# How a nanobody recognized an Ada metal-binding domain

The surface covered by the nanobody was made of a short strand, the helix following it, and a hydrophobic patch near the N-terminus. It belonged to an Ada DNA repair metal-binding domain-containing protein from Pontibacterium. Every structure and outcome described here came from computational prediction, and none was tested experimentally.

Target sequence: MPSIQEMREAVKKRDASMDGLFFYGVVTTGIVCKPSCSSRSAKPENLRFFADMEAASIVGFRPCKRCQPA

Starting nanobody: QVQLQESGGGLVQAGGSLRLSCAKSGRTDGISSVGWFRQAPGKEREFVAAIRWSTGRTNYADSVKGRFTILRDKGMNTAYLQMNSLEPEDTAVYYCAAVFEIEPGFYLPGFWGQGTQVTVSS

Predicted complex (target, then binder):
Amino acid sequence: MPSIQEMREAVKKRDASMDGLFFYGVVTTGIVCKPSCSSRSAKPENLRFFADMEAASIVGFRPCKRCQPA
Amino acid sequence: QVQLQESGGGLVQAGGSLRLSCAKSGRTDGISSVGWFRQAPGKEREFVAAIRWSTGRTNYADSVKGRFTILRDKGMNTAYLQMNSLEPEDTAVYYCAAVFEIEPGFYLPGFWGQGTQVTVSS
């Protein structure tokens, strides 16, 4: 799993080379995405980082229909 | 390290009820949430229910809403899954999982139990 700073940068850049290495959830929507997702940018403080989709589900996030991270 | 022990599985007729337990032991500090997944033969593992450990807030898969209830007992370090109105489609191995939050907003992969078989006969 990348460092928190690396994950924040990957999400900011929509870096597809990071897809599958981690997932991010947006607290304001309850949605979990892959790094390359084309959805609107969220503020950094609203991001949560997960090593896998199962962890995201247990914490209460649901998969993005747009990027289909699962 | 943390250990999870599931119990309560078995054979039950359609329309019946079962209660699963997931006892946590070892290093349980920092567990943010506990949940249940299930995997039927030939299917992918699917989410069932989860509970936030500190608040008791729950979330459920649509397929089980209104029939299953997840509960926790903080004193016993145990989560429960009360399964009512069971259907043959609920037949699966049920897995308990726990998720640690090691820093605000940074979650480790889930720790998993070994699973318990639930079989619902028609």

In the starting model, the binder's CDR3 loop ran along the target strand at R48, F49 and F50 and reached the patch formed by M1, I4 and M7. Residues from CDR1, CDR2, CDR3 and the framework gathered around the target helix spanning E54 to V59. Each variant carried one substitution in the binder and was compared with the running best, initially the starting nanobody.

## 1. F106K

F106, in CDR3, lay against target M1, I4 and M7. Its replacement by lysine was computed to be strongly unfavorable, and the starting design was retained. The variant could not be placed reliably on the target, so its contacts were unknown. A charged side chain was probably a poor partner for this nonpolar patch.

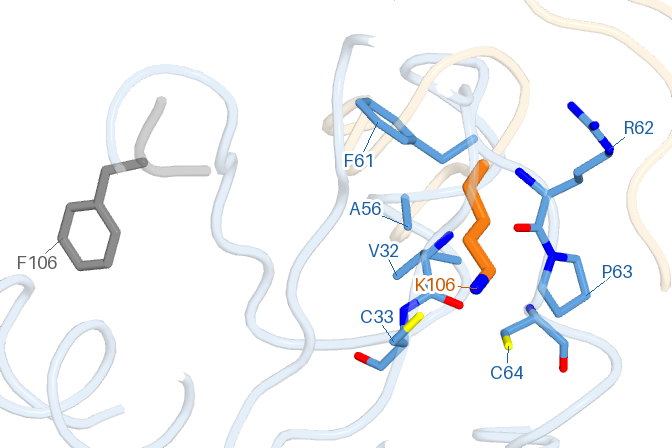
F106K overlaid on the earlier design's pose, with the old side chain in gray, the new one in orange, and target residues including V32, F61 and R62 in blue. The close-ups each come from a single predicted structure, whose polar contacts are dashed; a bond that most other predictions lack is treated as absent in the text.

## 2. F106V

The same phenylalanine, facing target M1, I4 and M7, was changed to valine. Predicted affinity increased greatly, and this variant became the running best. Valine reached the same target residues as the ring had. The likely explanation was that a compact, branched side chain preserved the hydrophobic contact while fitting more easily against the patch.

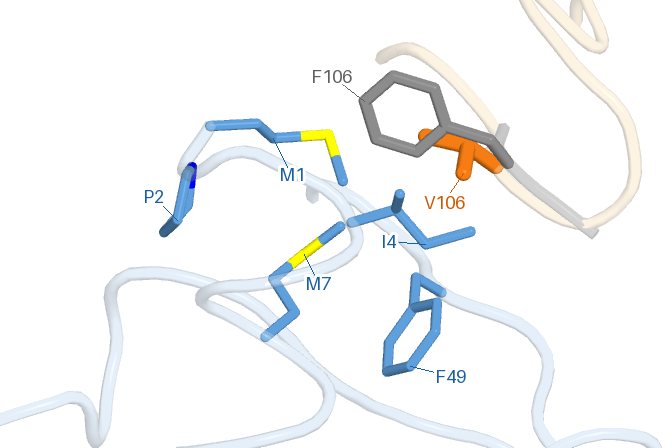
F106V beside target M1, I4, M7 and F49.

## 3. G110V

Valine was introduced at G110, a CDR3 residue that only grazed target D52. The substitution was predicted to impair binding severely and was dropped. No dependable arrangement of the complex emerged, leaving no contacts to explain the loss. Glycine can adopt backbone angles that are difficult for valine, and the loop may have needed that freedom.

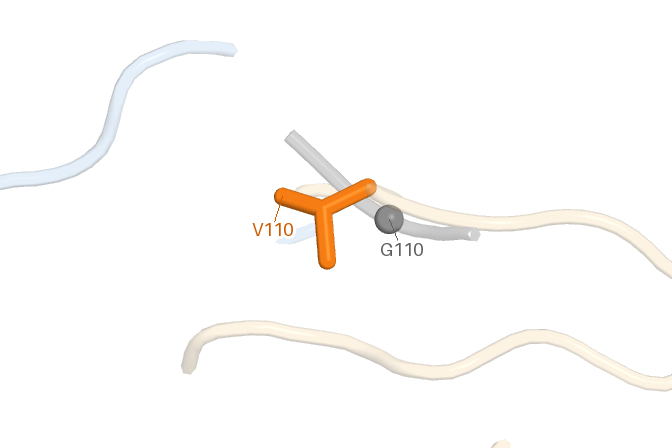
G110V overlaid on the earlier design's pose, with no target residue near enough to be drawn.

## 4. S33D

S33 of CDR1, which rested against I58 on the target helix, was replaced by aspartate. Predicted affinity decreased sharply, so serine stayed. The variant's position on the target was uncertain. A carboxylate is costly to strip of water, and the nearby isoleucine would presumably have offered nothing in return.

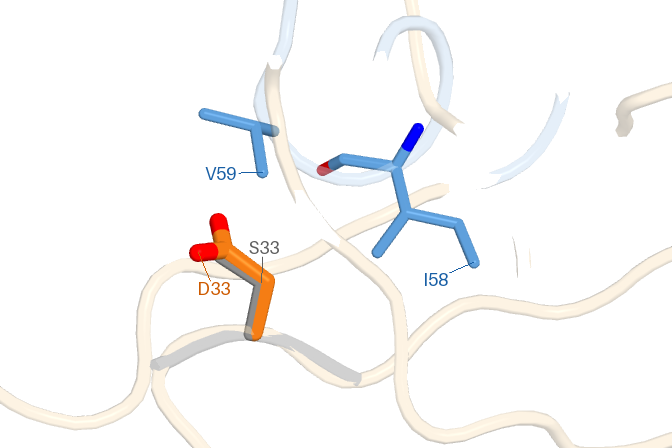
S33D overlaid on the earlier design's pose, near target I58 and V59.

## 5. V106Y

Tyrosine took the place of V106, which contacted target M1, I4 and M7. This was computed to be unfavorable, and the running best kept valine. Tyrosine preserved those contacts and added a hydrogen bond to the backbone of target P2, while binder E103 came against target I4. As with phenylalanine, the ring may have been bulkier than suited the site, a cost that the hydrogen bond apparently did not repay.

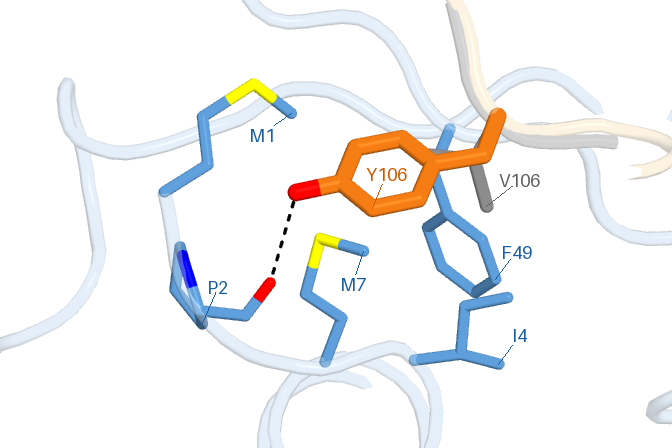
V106Y with target M1, P2, I4 and M7.

## 6. L108A

L108, a CDR3 residue in marginal contact with target A51 and A55, was shortened to alanine. The change was predicted to improve binding and joined F106V in the running best. Alanine remained at the fringe of the same residues, but binder V106 now also reached target F49. Removing a little-used side chain may have let the loop settle closer to the strand.

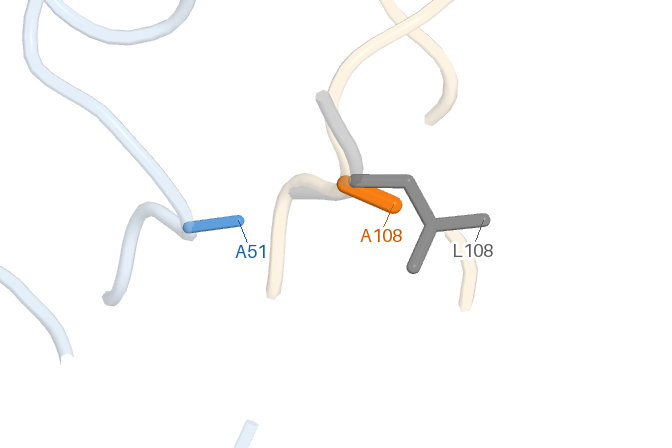
L108A near target A51.

## 7. Y107L

Y107 of CDR3 lay against target R48, F50 and V59, with its main chain hydrogen-bonded to those of target F49 and A51. When it became leucine, predicted affinity decreased greatly, and the variant was set aside. Leucine kept the backbone bonds and the contacts with F50 and V59 but lost R48. This suggested that backbone pairing was insufficient without a broad ring to span the site.

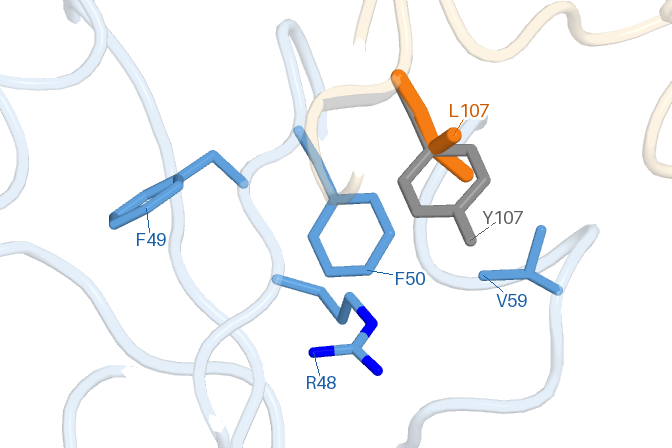
Y107L among target R48, F49, F50 and V59.

## 8. Y107R

Arginine was next substituted for Y107, whose ring met target R48, F50 and V59. The result was computed to be highly unfavorable, and tyrosine remained. The prediction gave no trustworthy binding geometry. Placing a positive charge beside target R48, in a partly hydrophobic site, was a plausible cause.

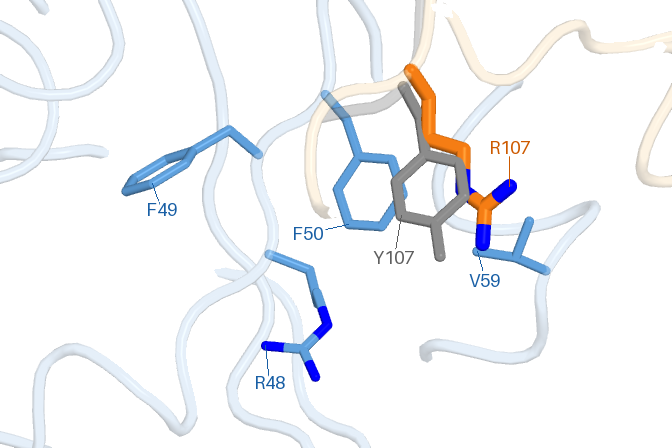
Y107R with target R48, F49, F50 and V59.

## 9. G105N

G105, which paired the CDR3 backbone with that of target F49, was changed to asparagine. Predicted affinity was essentially unchanged, and the running best kept glycine. The backbone hydrogen bond persisted, and the new side chain both touched and hydrogen-bonded to target R48. Those gains may have been offset by the cost of desolvating and ordering polar groups.

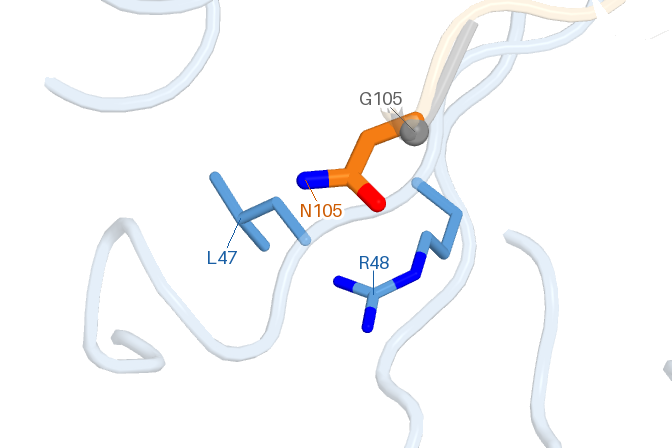
G105N beside target L47 and R48.

## 10. S33K

Lysine replaced S33, the CDR1 neighbor of target I58. This was predicted to impair binding markedly and was not carried forward. Lysine reached target V59 and hydrogen-bonded to its backbone, and binder A97 met I58. However, binder F37, F47 and A50 lost their respective contacts with target E54, S57 and I58. Together with S33D, the result suggested that the fit around the helix depended on a small, uncharged residue here.

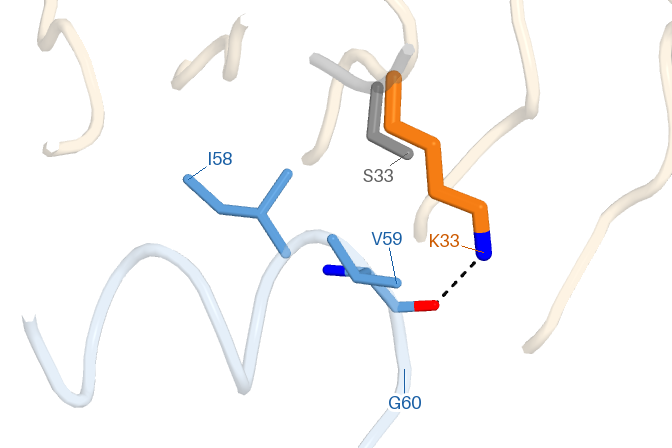
S33K with target I58, V59 and G60.

## 11. Y107K

Binder Y107, in contact with target R48, F50 and V59, was exchanged for lysine. A large decrease in predicted affinity followed, and the running best stood. As with arginine, the complex could not be modelled with confidence. Lysine lacked an aromatic face and would probably have brought like charges together at target R48.

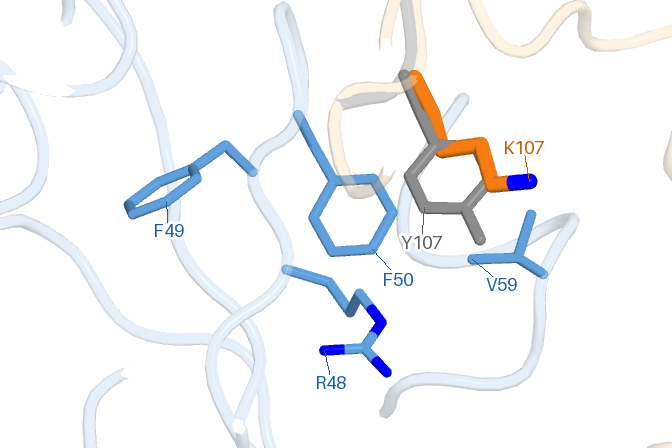
Y107K alongside target R48, F49, F50 and V59.

## 12. P109K

P109 in CDR3, which sat against target A51, was also changed to lysine. The substitution was computed to be favorable and was added to F106V and L108A in the running best. Lysine retained the A51 contact and made no new one, so the contacts did not explain the gain. Relief of proline's backbone constraint, or longer-range attraction to target D52 and E54, may have contributed.

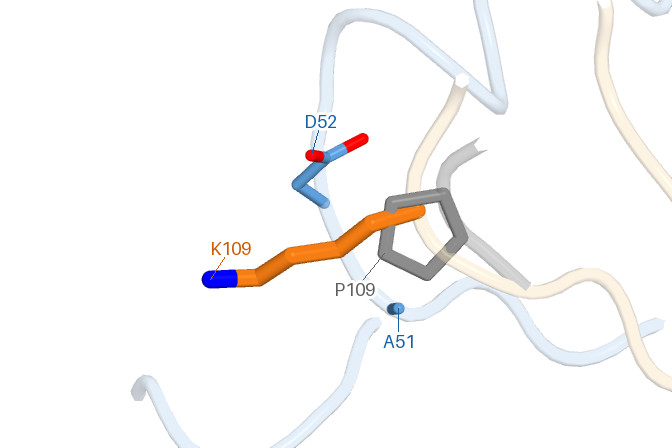
P109K near target A51 and D52.

## 13. A50W

A50 of CDR2, another residue touching target I58, was enlarged to tryptophan. Predicted affinity decreased steeply, and alanine was retained. Tryptophan hydrogen-bonded to the backbone of target V59, binder A97 met I58, and binder W112 hydrogen-bonded to target E54. In exchange, binder F37 lost E54, and binder F47 and N59 both lost target S57. The indole probably wedged the helix out of its close fit with the nanobody.

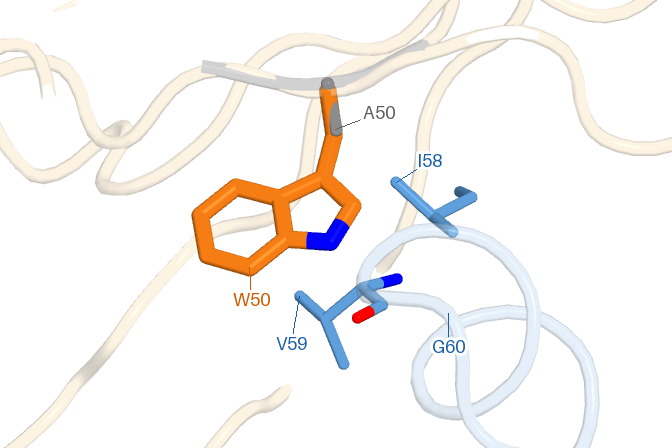
A50W with target I58, V59 and G60, the old binder overlaid on the new pose.

## 14. Y107W

Tryptophan was placed at Y107, where the binder covered target R48, F50 and V59. The effect was computed to be about neutral, so tyrosine stayed. Tryptophan reproduced those contacts and the backbone bonds to target F49 and A51, although binder S33 lost touch with target I58. It appeared that the site needed an aromatic surface more than it needed tyrosine's hydroxyl.

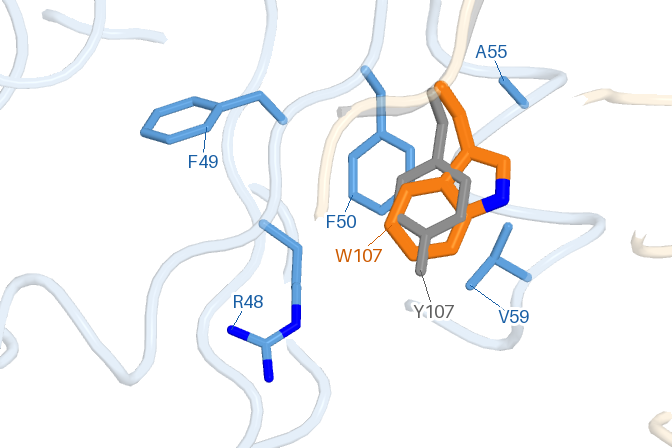
Y107W among target R48, F50, A55 and V59.

## 15. N59Q

Binder N59, a CDR2 residue hydrogen-bonded to the backbone of target S57, was lengthened to glutamine. Predicted binding hardly changed, and the substitution was not adopted. Glutamine gave up the hydrogen bond and instead leaned on target G60. Either the bond contributed little, or the new contact roughly made up for it.

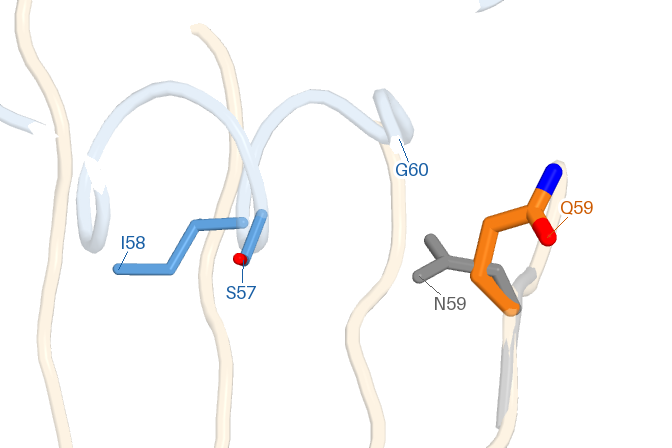
N59Q with target S57, I58 and G60.

## 16. Y107D

Aspartate replaced the ring of Y107 next to target R48, F50 and V59. This was predicted to impair binding greatly, leaving the running best unchanged. Aspartate formed a salt bridge with R48 and kept the backbone bonds and the F50 contact, but lost V59. The nanobody also shifted: its F47 moved from target S57 to V59 and G60, its A50 met V59, and its S33 and F37 lost target I58 and E54, respectively. An ion pair apparently could not stand in for the ring in holding the interface in register.

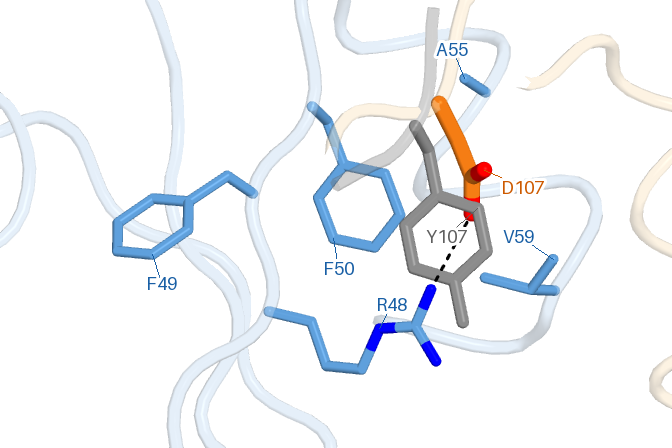
Y107D beside target R48, F50, A55 and V59.

## 17. G105Q

Glutamine was introduced at G105, the binder's backbone partner for target F49. Predicted affinity decreased, and glycine was kept. The backbone bond survived, while the side chain lay along target R48 and hydrogen-bonded to target R8. Binder F47 gained target I58, and binder K109 traded target A51 for contact with E54 and a backbone hydrogen bond to D52. These contacts did not readily explain the decline. Since asparagine was tolerated, the longer side chain may have pulled the loop from its preferred position.

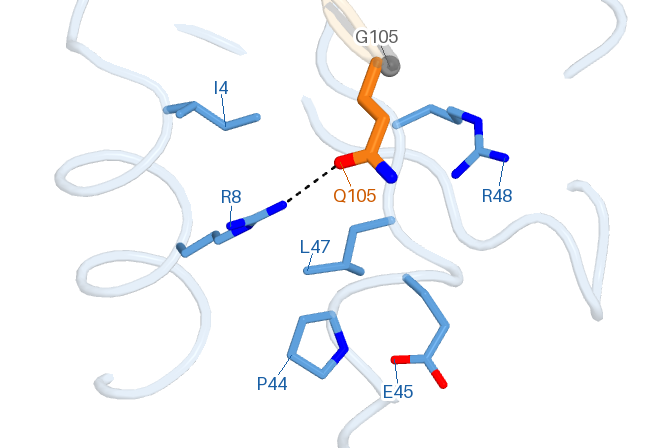
G105Q with target residues including I4, R8, L47 and R48.

## The resulting design

The best design overall combined F106V, L108A and P109K. Its predicted binding was greatly improved over the start, and its interface was modelled with confidence.

Final nanobody: QVQLQESGGGLVQAGGSLRLSCAKSGRTDGISSVGWFRQAPGKEREFVAAIRWSTGRTNYADSVKGRFTILRDKGMNTAYLQMNSLEPEDTAVYYCAAVFEIEPGVYAKGFWGQGTQVTVSS

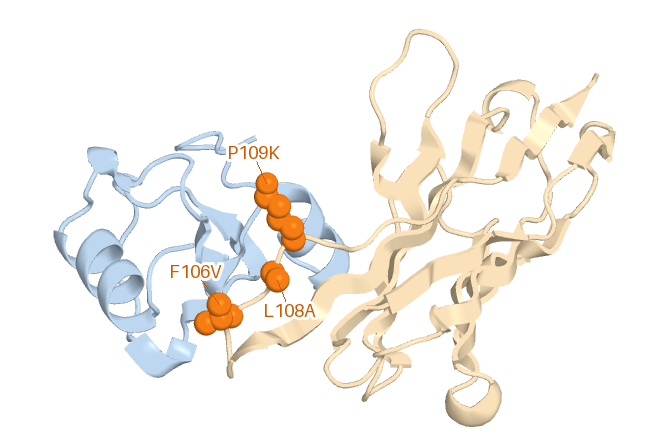
The final complex, with the target in pale blue, the binder in pale orange, and the side chains that differ from the start as orange spheres.

## What the target asked of a binder

The predictions favored a CDR3 paired through its backbone with target F49 and A51 and anchored by an aromatic residue at binder position 107. Tyrosine or tryptophan served there, whereas leucine and charged residues did not. Against target M1, I4 and M7, binder position 106 did best with compact, hydrophobic valine, less well with aromatic rings, and poorly with lysine. Elsewhere in the loop, alanine was preferred to leucine at 108, lysine to proline at 109, and glycine to valine at 110. Position 105 accepted glycine or asparagine better than glutamine.

Around target I58, the predictions favored small, uncharged residues at binder positions 33 and 50, while binder position 59 accepted either amide. Binder F37, F47, V99 and W112 completed the cradle for the helix, and binder R45 formed a salt bridge with target E54 in the final model, though none of these was varied. The changes to avoid were charge at binder positions 33, 106 and 107, bulk beside the helix, and new polar bonds gained at the expense of the existing fit.